Engineer: A tyrosine on a helix of the target, the Lj965 prophage protein, sits surrounded by side chains of a 90-residue minibinder.

The target sequence is: MRLKDSDLITVYLREPMNTQDDEGYSICGWGDPQPIRMNVQSAGGTVNAQLYGKDIKYIKTCKYQGDLLAEGHGEGFGVCLKVSSSSDPDYKITAIQEFSTHKNVTLERIKRDEQND

The starting binder is: SLRRVKKLVKKLKKLIEEYKKTGDPKIIGKMLYVALKIMEQYKKDKEMRRKLSKKFFKALQAMQEGASPEELVRRVEEILELVEEELAKQ

Backbone model:
């Protein structure tokens, strides 16, 4: 399977990084943006979001053919999808499944009230 | 963490029972979101990550292909069974 360029968008991959403030407390940060090309679709689309509830729109299903992501490398990375590459990412990678011709990647929208769970 | 997974499993079970009582398809979206959160807890466990991802992707594909609400719930129950089997080993 080869993804057509017209079906791809550029998104920005952000590796999670632990850093410390001036007082030695750990803070969670994001690495420099790396551009990647993916096909990105809503898990249920707009109609299925009305049928199955708003939470479906927080899940994106993607197809990817590059080398920066693999099973075991990329889960937990941030993705700047609908925000600028310099912003904190609005999505994170929760699953990667490899096939011979491509990778399926699941994105979850980052919600501020979930940072402690 | 083990505590977080057990909490999410309890929440998923409640959602499945709520769907079976009400028939409200909006609960299925909540189920899938909770299943995603459970899968996130296993991102560093190679075997569980692969098994859960496979079942979760099949559930999402089924939904995109117009599968019935009952089929979607069955696929969520498969995810739940897999997690419960893993918890029983702990």
């Amino acid at each position: 399977m080869r993804l057509k360029d017209s079906d791809l968008i550029t998104v920005y991959l952000r590796e999670p990084m632990n850093t410390q403030d001036d007082e030695g407390y750990s803070i969670c940060g994001w690495g420099d943006p790396q551009p990647i090309r993916m096909n990105v679709q809503s898990a249920g689309g707009t109609v299925n979001a009305q049928l199955y509830g708003k939470d479906i729109k927080y899940i994106k299903t993607c197809k990817y053919q590059g080398d920066l992501l693999a099973e075991g490398h990329g889960e937990g990375f941030g993705v700047c999808l609908k925000v600028s590459s310099s912003s904190d990412p609005d999505y994170k990678i929760t699953a990667i499944q490899e096939f011979s011709t491509h990778k399926n990647v699941t994105l979850e929208r980052i919600k501020r009230d979930e940072q402690n769970d | 963490s083990l505590r977080r997974v057990k909490k999410l499993v309890k929440k998923l079970k409640k959602l499945i029972e709520e769907y079976k009582k009400t028939g409200d398809p909006k609960i299925i979206g909540k189920m899938l979101y909770v299943a995603l959160k459970i899968m996130e807890q296993y991102k560093k466990d190679k075997e569980m990550r692969r098994k859960l991802s496979k079942k979760f992707f099949k559930a999402l594909q089924a939904m995109q292909e117009g599968a019935s609400p009952e089929e979607l719930v069955r696929r969520v129950e498969e995810i739940l069974e897999l997690v419960e089997e893993e918890l029983a080993k702990q």

How do they meet?

Analyst: Every structure and outcome here is computed, with nothing measured in a lab. That tyrosine is target Tyr52, contacted by binder Pro25, Ile28, Met63 and Leu72, among others. The binder's second helix also crosses target Ile59 and Glu108, while its third lies along target Thr61 and Gln97. Each mutant is compared with the template, the best design so far.

Engineer: Does L60M make a better or a worse binder?

Analyst: Neither; it is predicted to be comparable, so the template stays. Binder Leu60, in the third helix, rests against target Thr61, whereas methionine reaches target Ala43. One hydrophobic contact seems to substitute for another.

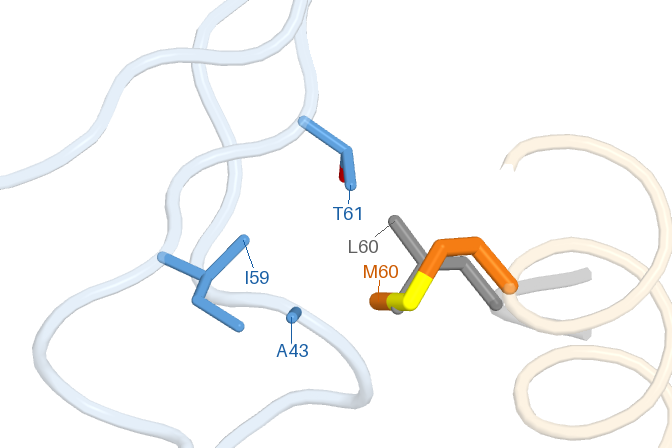
L60M near target Ala43, Ile59 and Thr61, with the old side chain gray, the new one orange and target residues blue. Each close-up shows one of several predicted models, with close polar atoms joined by dashes; the discussion ignores those that don't recur across predictions.

Engineer: I need a binder at least as good as the template. Does K7H+Y33E+K43R clear that bar?

Analyst: No, it is predicted to fall short, with no reliable placement on the target. Binder Lys7 and Lys43 have little or no contact, but binder Tyr33 lies against target Tyr58 and Ile59 and hydrogen-bonds to Glu108. Glutamate there could repel Glu108, though that mutation isn't isolated.

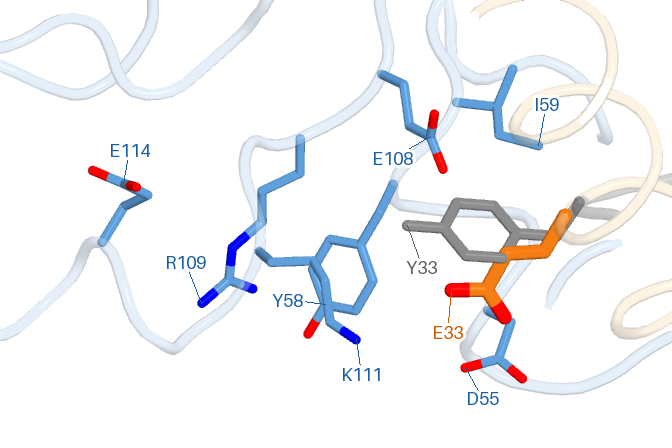
Y33E with target Tyr58, Ile59, Glu108 and Lys111.

Engineer: Could I28V+K54M give a tighter hold?

Analyst: Yes, the modelled hold is tighter, and both mutations enter the template. Binder Val28, in the second helix, still meets target Tyr52, while Met54, in the third, gives up lysine's faint touch on target Gln97. Binder Pro69 gains Tyr52, and binder Phe57 shifts from target Ala95 and Thr106 to Phe99. The binder may seat better, but neither mutation can take sole credit.

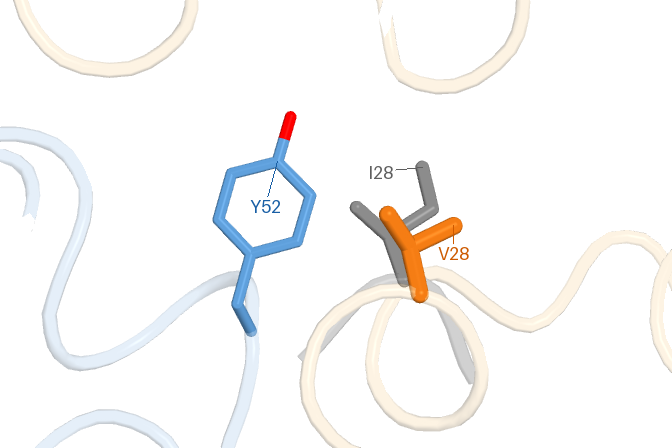
I28V beside target Tyr52.

Engineer: Suppose someone swaps in S68D+L72F. Is that an upgrade?

Analyst: No, a large predicted downgrade, leaving the binding arrangement uncertain. Binder Ser68, in a loop, grazes target Tyr52, and binder Leu72 presses on it from the fourth helix. The added charge, the added bulk or both may disturb the fit around that ring.

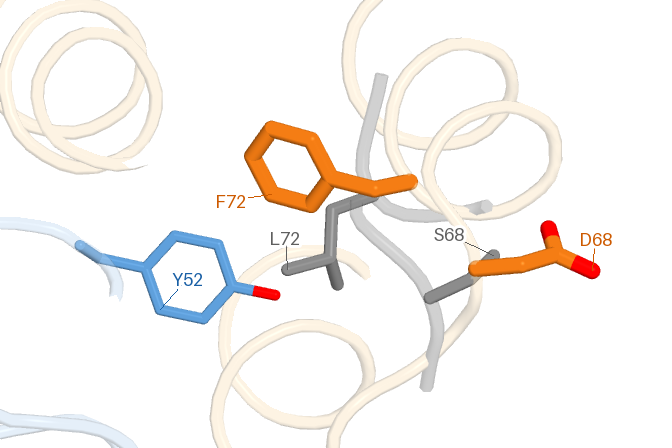
S68D+L72F near target Tyr52, with the mutant laid onto the template's pose.

Engineer: Should F56H bind worse than the template?

Analyst: No, it is expected to bind better, so His56 is carried forward. Binder Phe56, in the third helix, only brushes target Ile59 and Thr106, and histidine makes no lasting contact. Binder Arg4 and Lys7 now reach target Asp117, the lysine through a salt bridge, but the local contacts don't explain the gain.

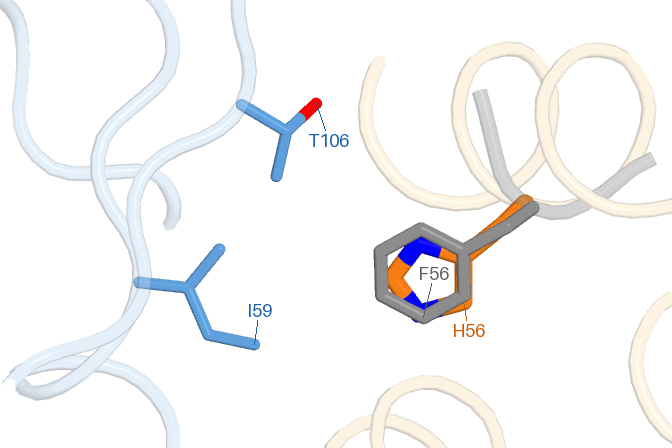
F56H with target Ile59 and Thr106.

Engineer: What is the expected outcome of K7R+R49F+L60I?

Analyst: Binding is likely much impaired. Binder position 7 loses its salt bridge to target Asp117. In the third helix, replacing Arg49 trades a salt bridge with target Glu75 for contact with target Ala95, while Ile60 keeps leucine's partners. The lost charge pairs are plausible causes, though isoleucine's shape could also matter.

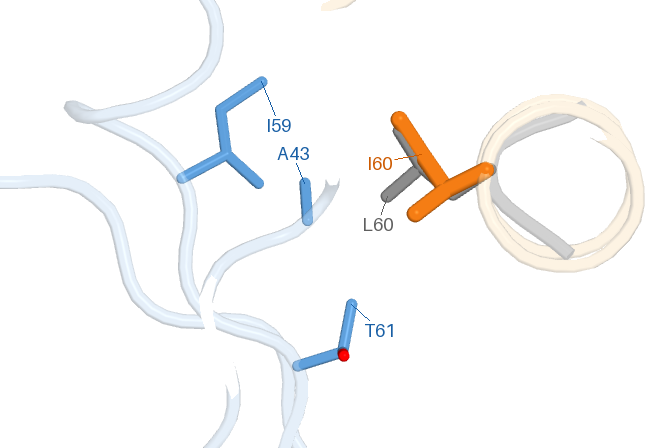
L60I with target Ala43, Ile59 and Thr61.

Engineer: Is the binder better or worse with M63D?

Analyst: Far worse in the prediction, with no dependable pose. Binder Met63, in the third helix, nestles among target Ala43, Tyr52 and Ile56. Aspartate is shorter and costly to strip of water, so it probably suits this hydrophobic patch poorly.

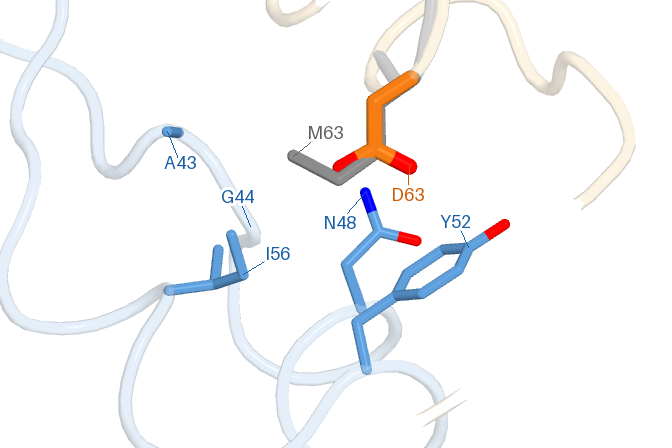
M63D laid onto the template's pose, near target Ala43, Tyr52 and Ile56.

Engineer: Does F57W at least match the template?

Analyst: Yes, it is predicted to surpass it and becomes the new template. Binder Phe57, in the third helix, touches target Gln97, Phe99 and Asn104; tryptophan exchanges Phe99 for Thr61. The larger ring may cover these strands better. The gain comes despite losing the contacts with target Asp117 and binder Gln64's hydrogen bond to Thr61.

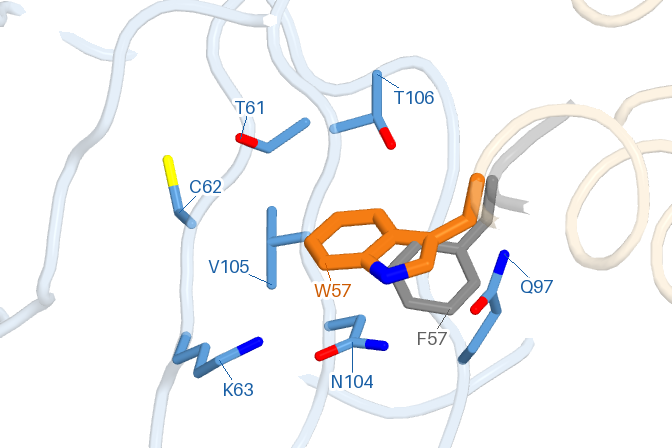
F57W with target Thr61, Gln97 and Asn104.

Engineer: Could L32I+L72I tighten the hold?

Analyst: No, the computed hold is looser. Binder Leu32, in the second helix, sits against target Ile56, whereas isoleucine merely skims target Ile59. Binder Ile72 retains target Tyr52. Branching nearer the backbone may spoil the fit at position 32, but the two effects aren't separated.

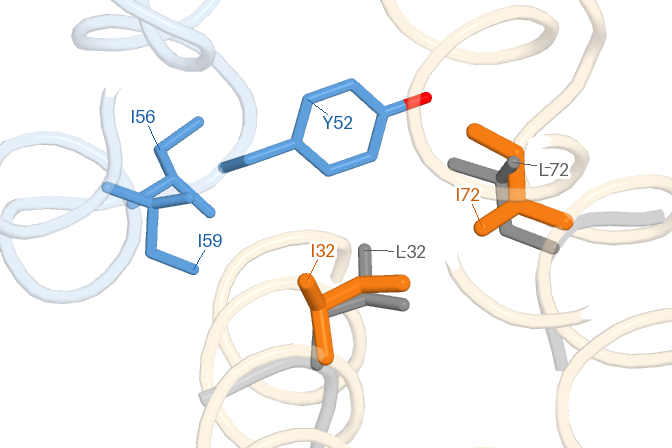
L32I+L72I with target Tyr52, Ile56 and Ile59.

Engineer: Would E40Q be an upgrade?

Analyst: No, a predicted downgrade. Binder Glu40, in the second helix, forms a salt bridge with target Lys92 but lies near the like charge of target Glu108. Glutamine drops the bridge, touches target Thr94 and hydrogen-bonds to Glu108. That looks like a fair exchange, so the contacts leave the decline unexplained.

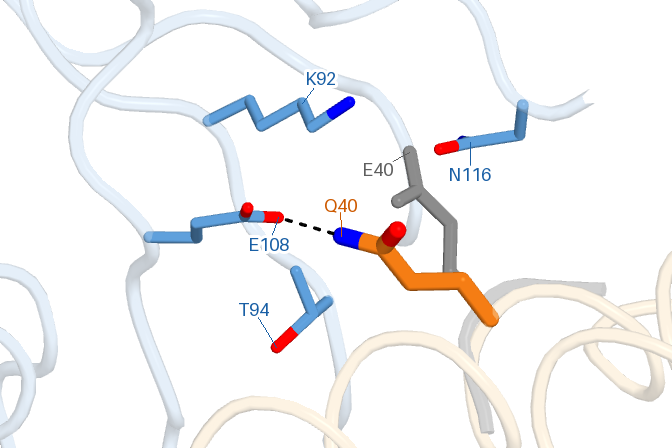
E40Q with target Lys92, Thr94 and Glu108.

Engineer: Should we expect L60F+Q64K to bind worse than the template?

Analyst: Yes, predicted binding is far worse, and the mutant's position is unresolved. In the template, binder Leu60 fits against target Ala43 and Thr61, and binder Gln64 against target Gly44. This close approach to a target loop may not accommodate a rigid ring, a new charge or the pair.

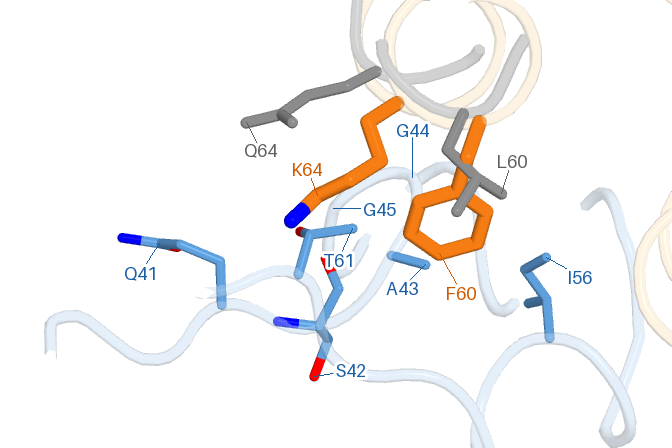
L60F+Q64K laid onto the template's pose, near target Ala43, Gly44 and Thr61.

Engineer: Give me the expected outcome of P25D.

Analyst: Binding is likely impaired. Binder Pro25, early in the second helix, contacts target Leu51 and Tyr52; aspartate keeps only Tyr52. New hydrogen bonds to the target's backbone elsewhere don't compensate, suggesting that Leu51 prefers a nonpolar neighbour.

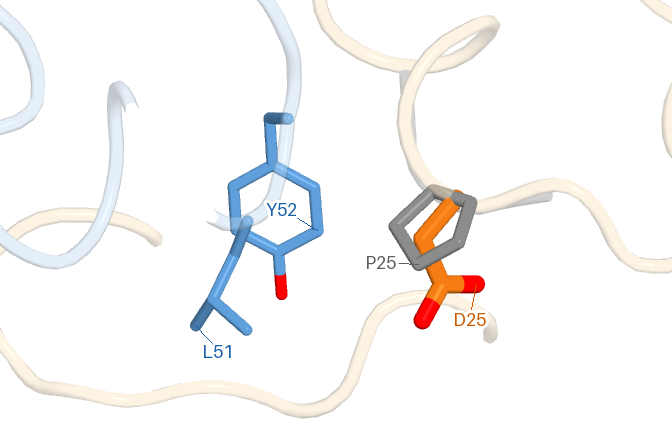
P25D beside target Leu51 and Tyr52.

Engineer: Does P25L+L60Y make the binder better or worse?

Analyst: Much worse, as modelled. Binder Leu25 keeps proline's partners and Tyr60 adds target Ile59, but binder Lys26 loses target Tyr52 and binder Tyr33 loses its packing against target Lys111. Either larger side chain might nudge the second helix out of place.

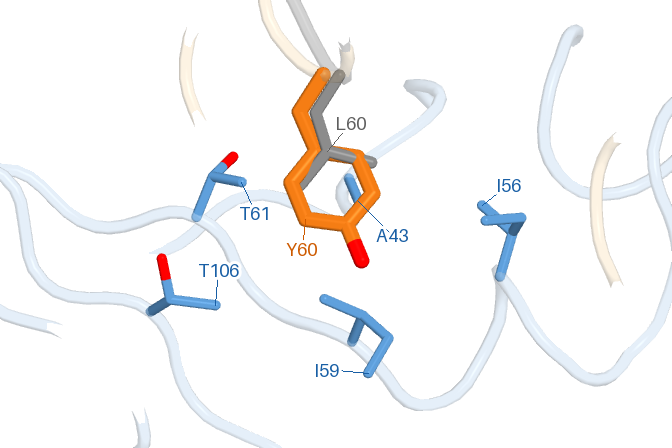
L60Y with target Ala43, Ile59 and Thr61.

Engineer: Does K43R+K46R+Q61E clear the bar set by the template?

Analyst: Yes, it exceeds it in the prediction, and all three mutations are kept. Binder Lys43, in a loop, hardly reaches target Glu75 and Gly76, whereas arginine settles against Glu75. Binder positions 46 and 61 make no stable contact before or after. Arginine's reach toward an acidic residue may help, though its share isn't isolated.

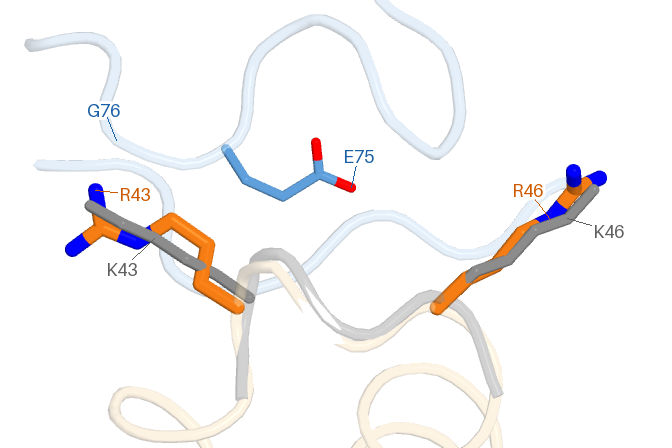
K43R+K46R with target Glu75 and Gly76.

Engineer: Could R49F+L60I give a tighter hold on the target?

Analyst: No, the predicted hold is far looser, this time without K7R. Binder Phe49 again meets target Ala95 in place of the Glu75 salt bridge, and binder Met39 loses Ala95. Binder Ile60 retains target Ala43 and Thr61. The missing bridge is a reasonable suspect, but L60I may contribute.

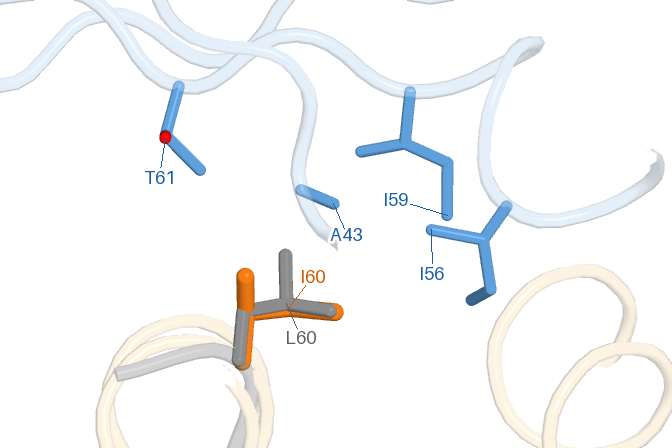
L60I with target Ala43, Ile56, Ile59 and Thr61.

Engineer: Suppose Y33L+L60I goes in. Is that an upgrade?

Analyst: No, a steep computed downgrade. Binder Leu33 still lies against target Asp55, Tyr58 and Ile59, but cannot make tyrosine's hydrogen bonds to target Glu108 and Lys111. Binder Ile60 also loses target Thr61. Either loss could matter.

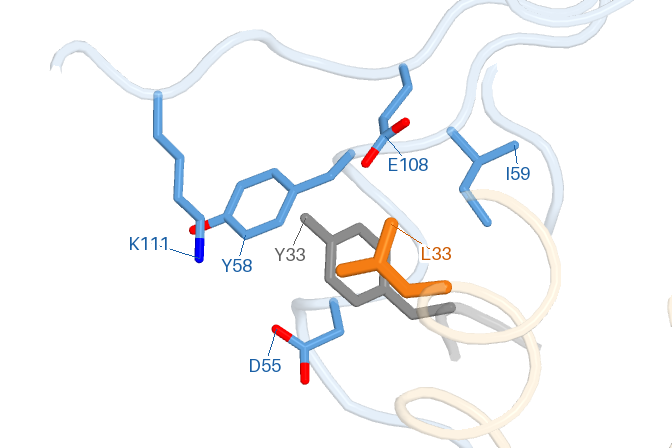
Y33L with target Asp55, Tyr58, Ile59, Glu108 and Lys111.

Engineer: Should E40A bind worse than the template?

Analyst: No, it is expected to bind about the same, and the template keeps Glu40. Alanine just grazes target Thr94 and gives up the bridge to target Lys92, while binder Lys37 loses its bridge to target Glu108. Like-charge pairings vanish too, perhaps offsetting this. Losing the Lys92 bridge therefore seems insufficient to explain E40Q.

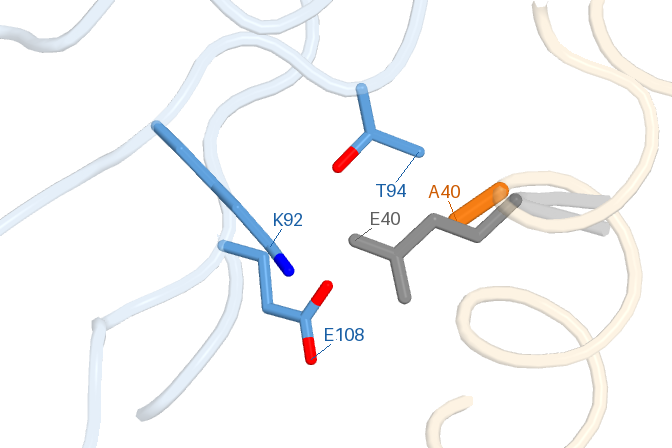
E40A with target Lys92, Thr94 and Glu108.

Engineer: Which design comes out best overall?

Analyst: The one carrying I28V+K43R+K46R+K54M+F56H+F57W+Q61E. It is predicted to bind far better than the start, with a confidently modelled interface.

Its sequence is: SLRRVKKLVKKLKKLIEEYKKTGDPKIVGKMLYVALKIMEQYRKDREMRRKLSMKHWKALEAMQEGASPEELVRRVEEILELVEEELAKQ

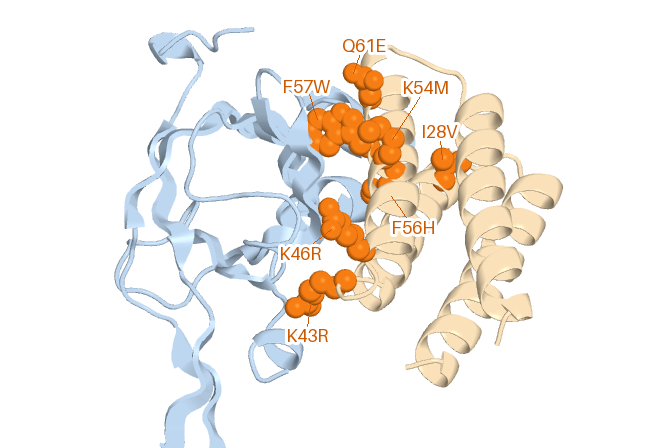
The whole final complex, with the target pale blue, the binder pale orange and side chains that differ from the start as orange spheres.

Engineer: What does this target want from a binder?

Analyst: The predictions favor a snug nonpolar surround for target Tyr52 and Ile56, built from binder Pro25, Val28, Leu32, Met63, Pro69 and Leu72. They favor tryptophan at binder position 57 against the target's strands, histidine over phenylalanine at 56, and leucine or methionine at 60. Combined mutations suggest, less directly, a hydrogen-bonding ring at binder position 33 for target Glu108 and Lys111, and arginines at binder positions 43 and 49 for target Glu75.

On the binder, they disfavor aspartate at 25 or 63 and glutamine at 40, although alanine is tolerated at 40. Aromatic rings or isoleucine at 60 or 72, isoleucine at 32 and phenylalanine at 49 also warrant caution, since each appears only alongside other mutations in designs predicted to bind worse.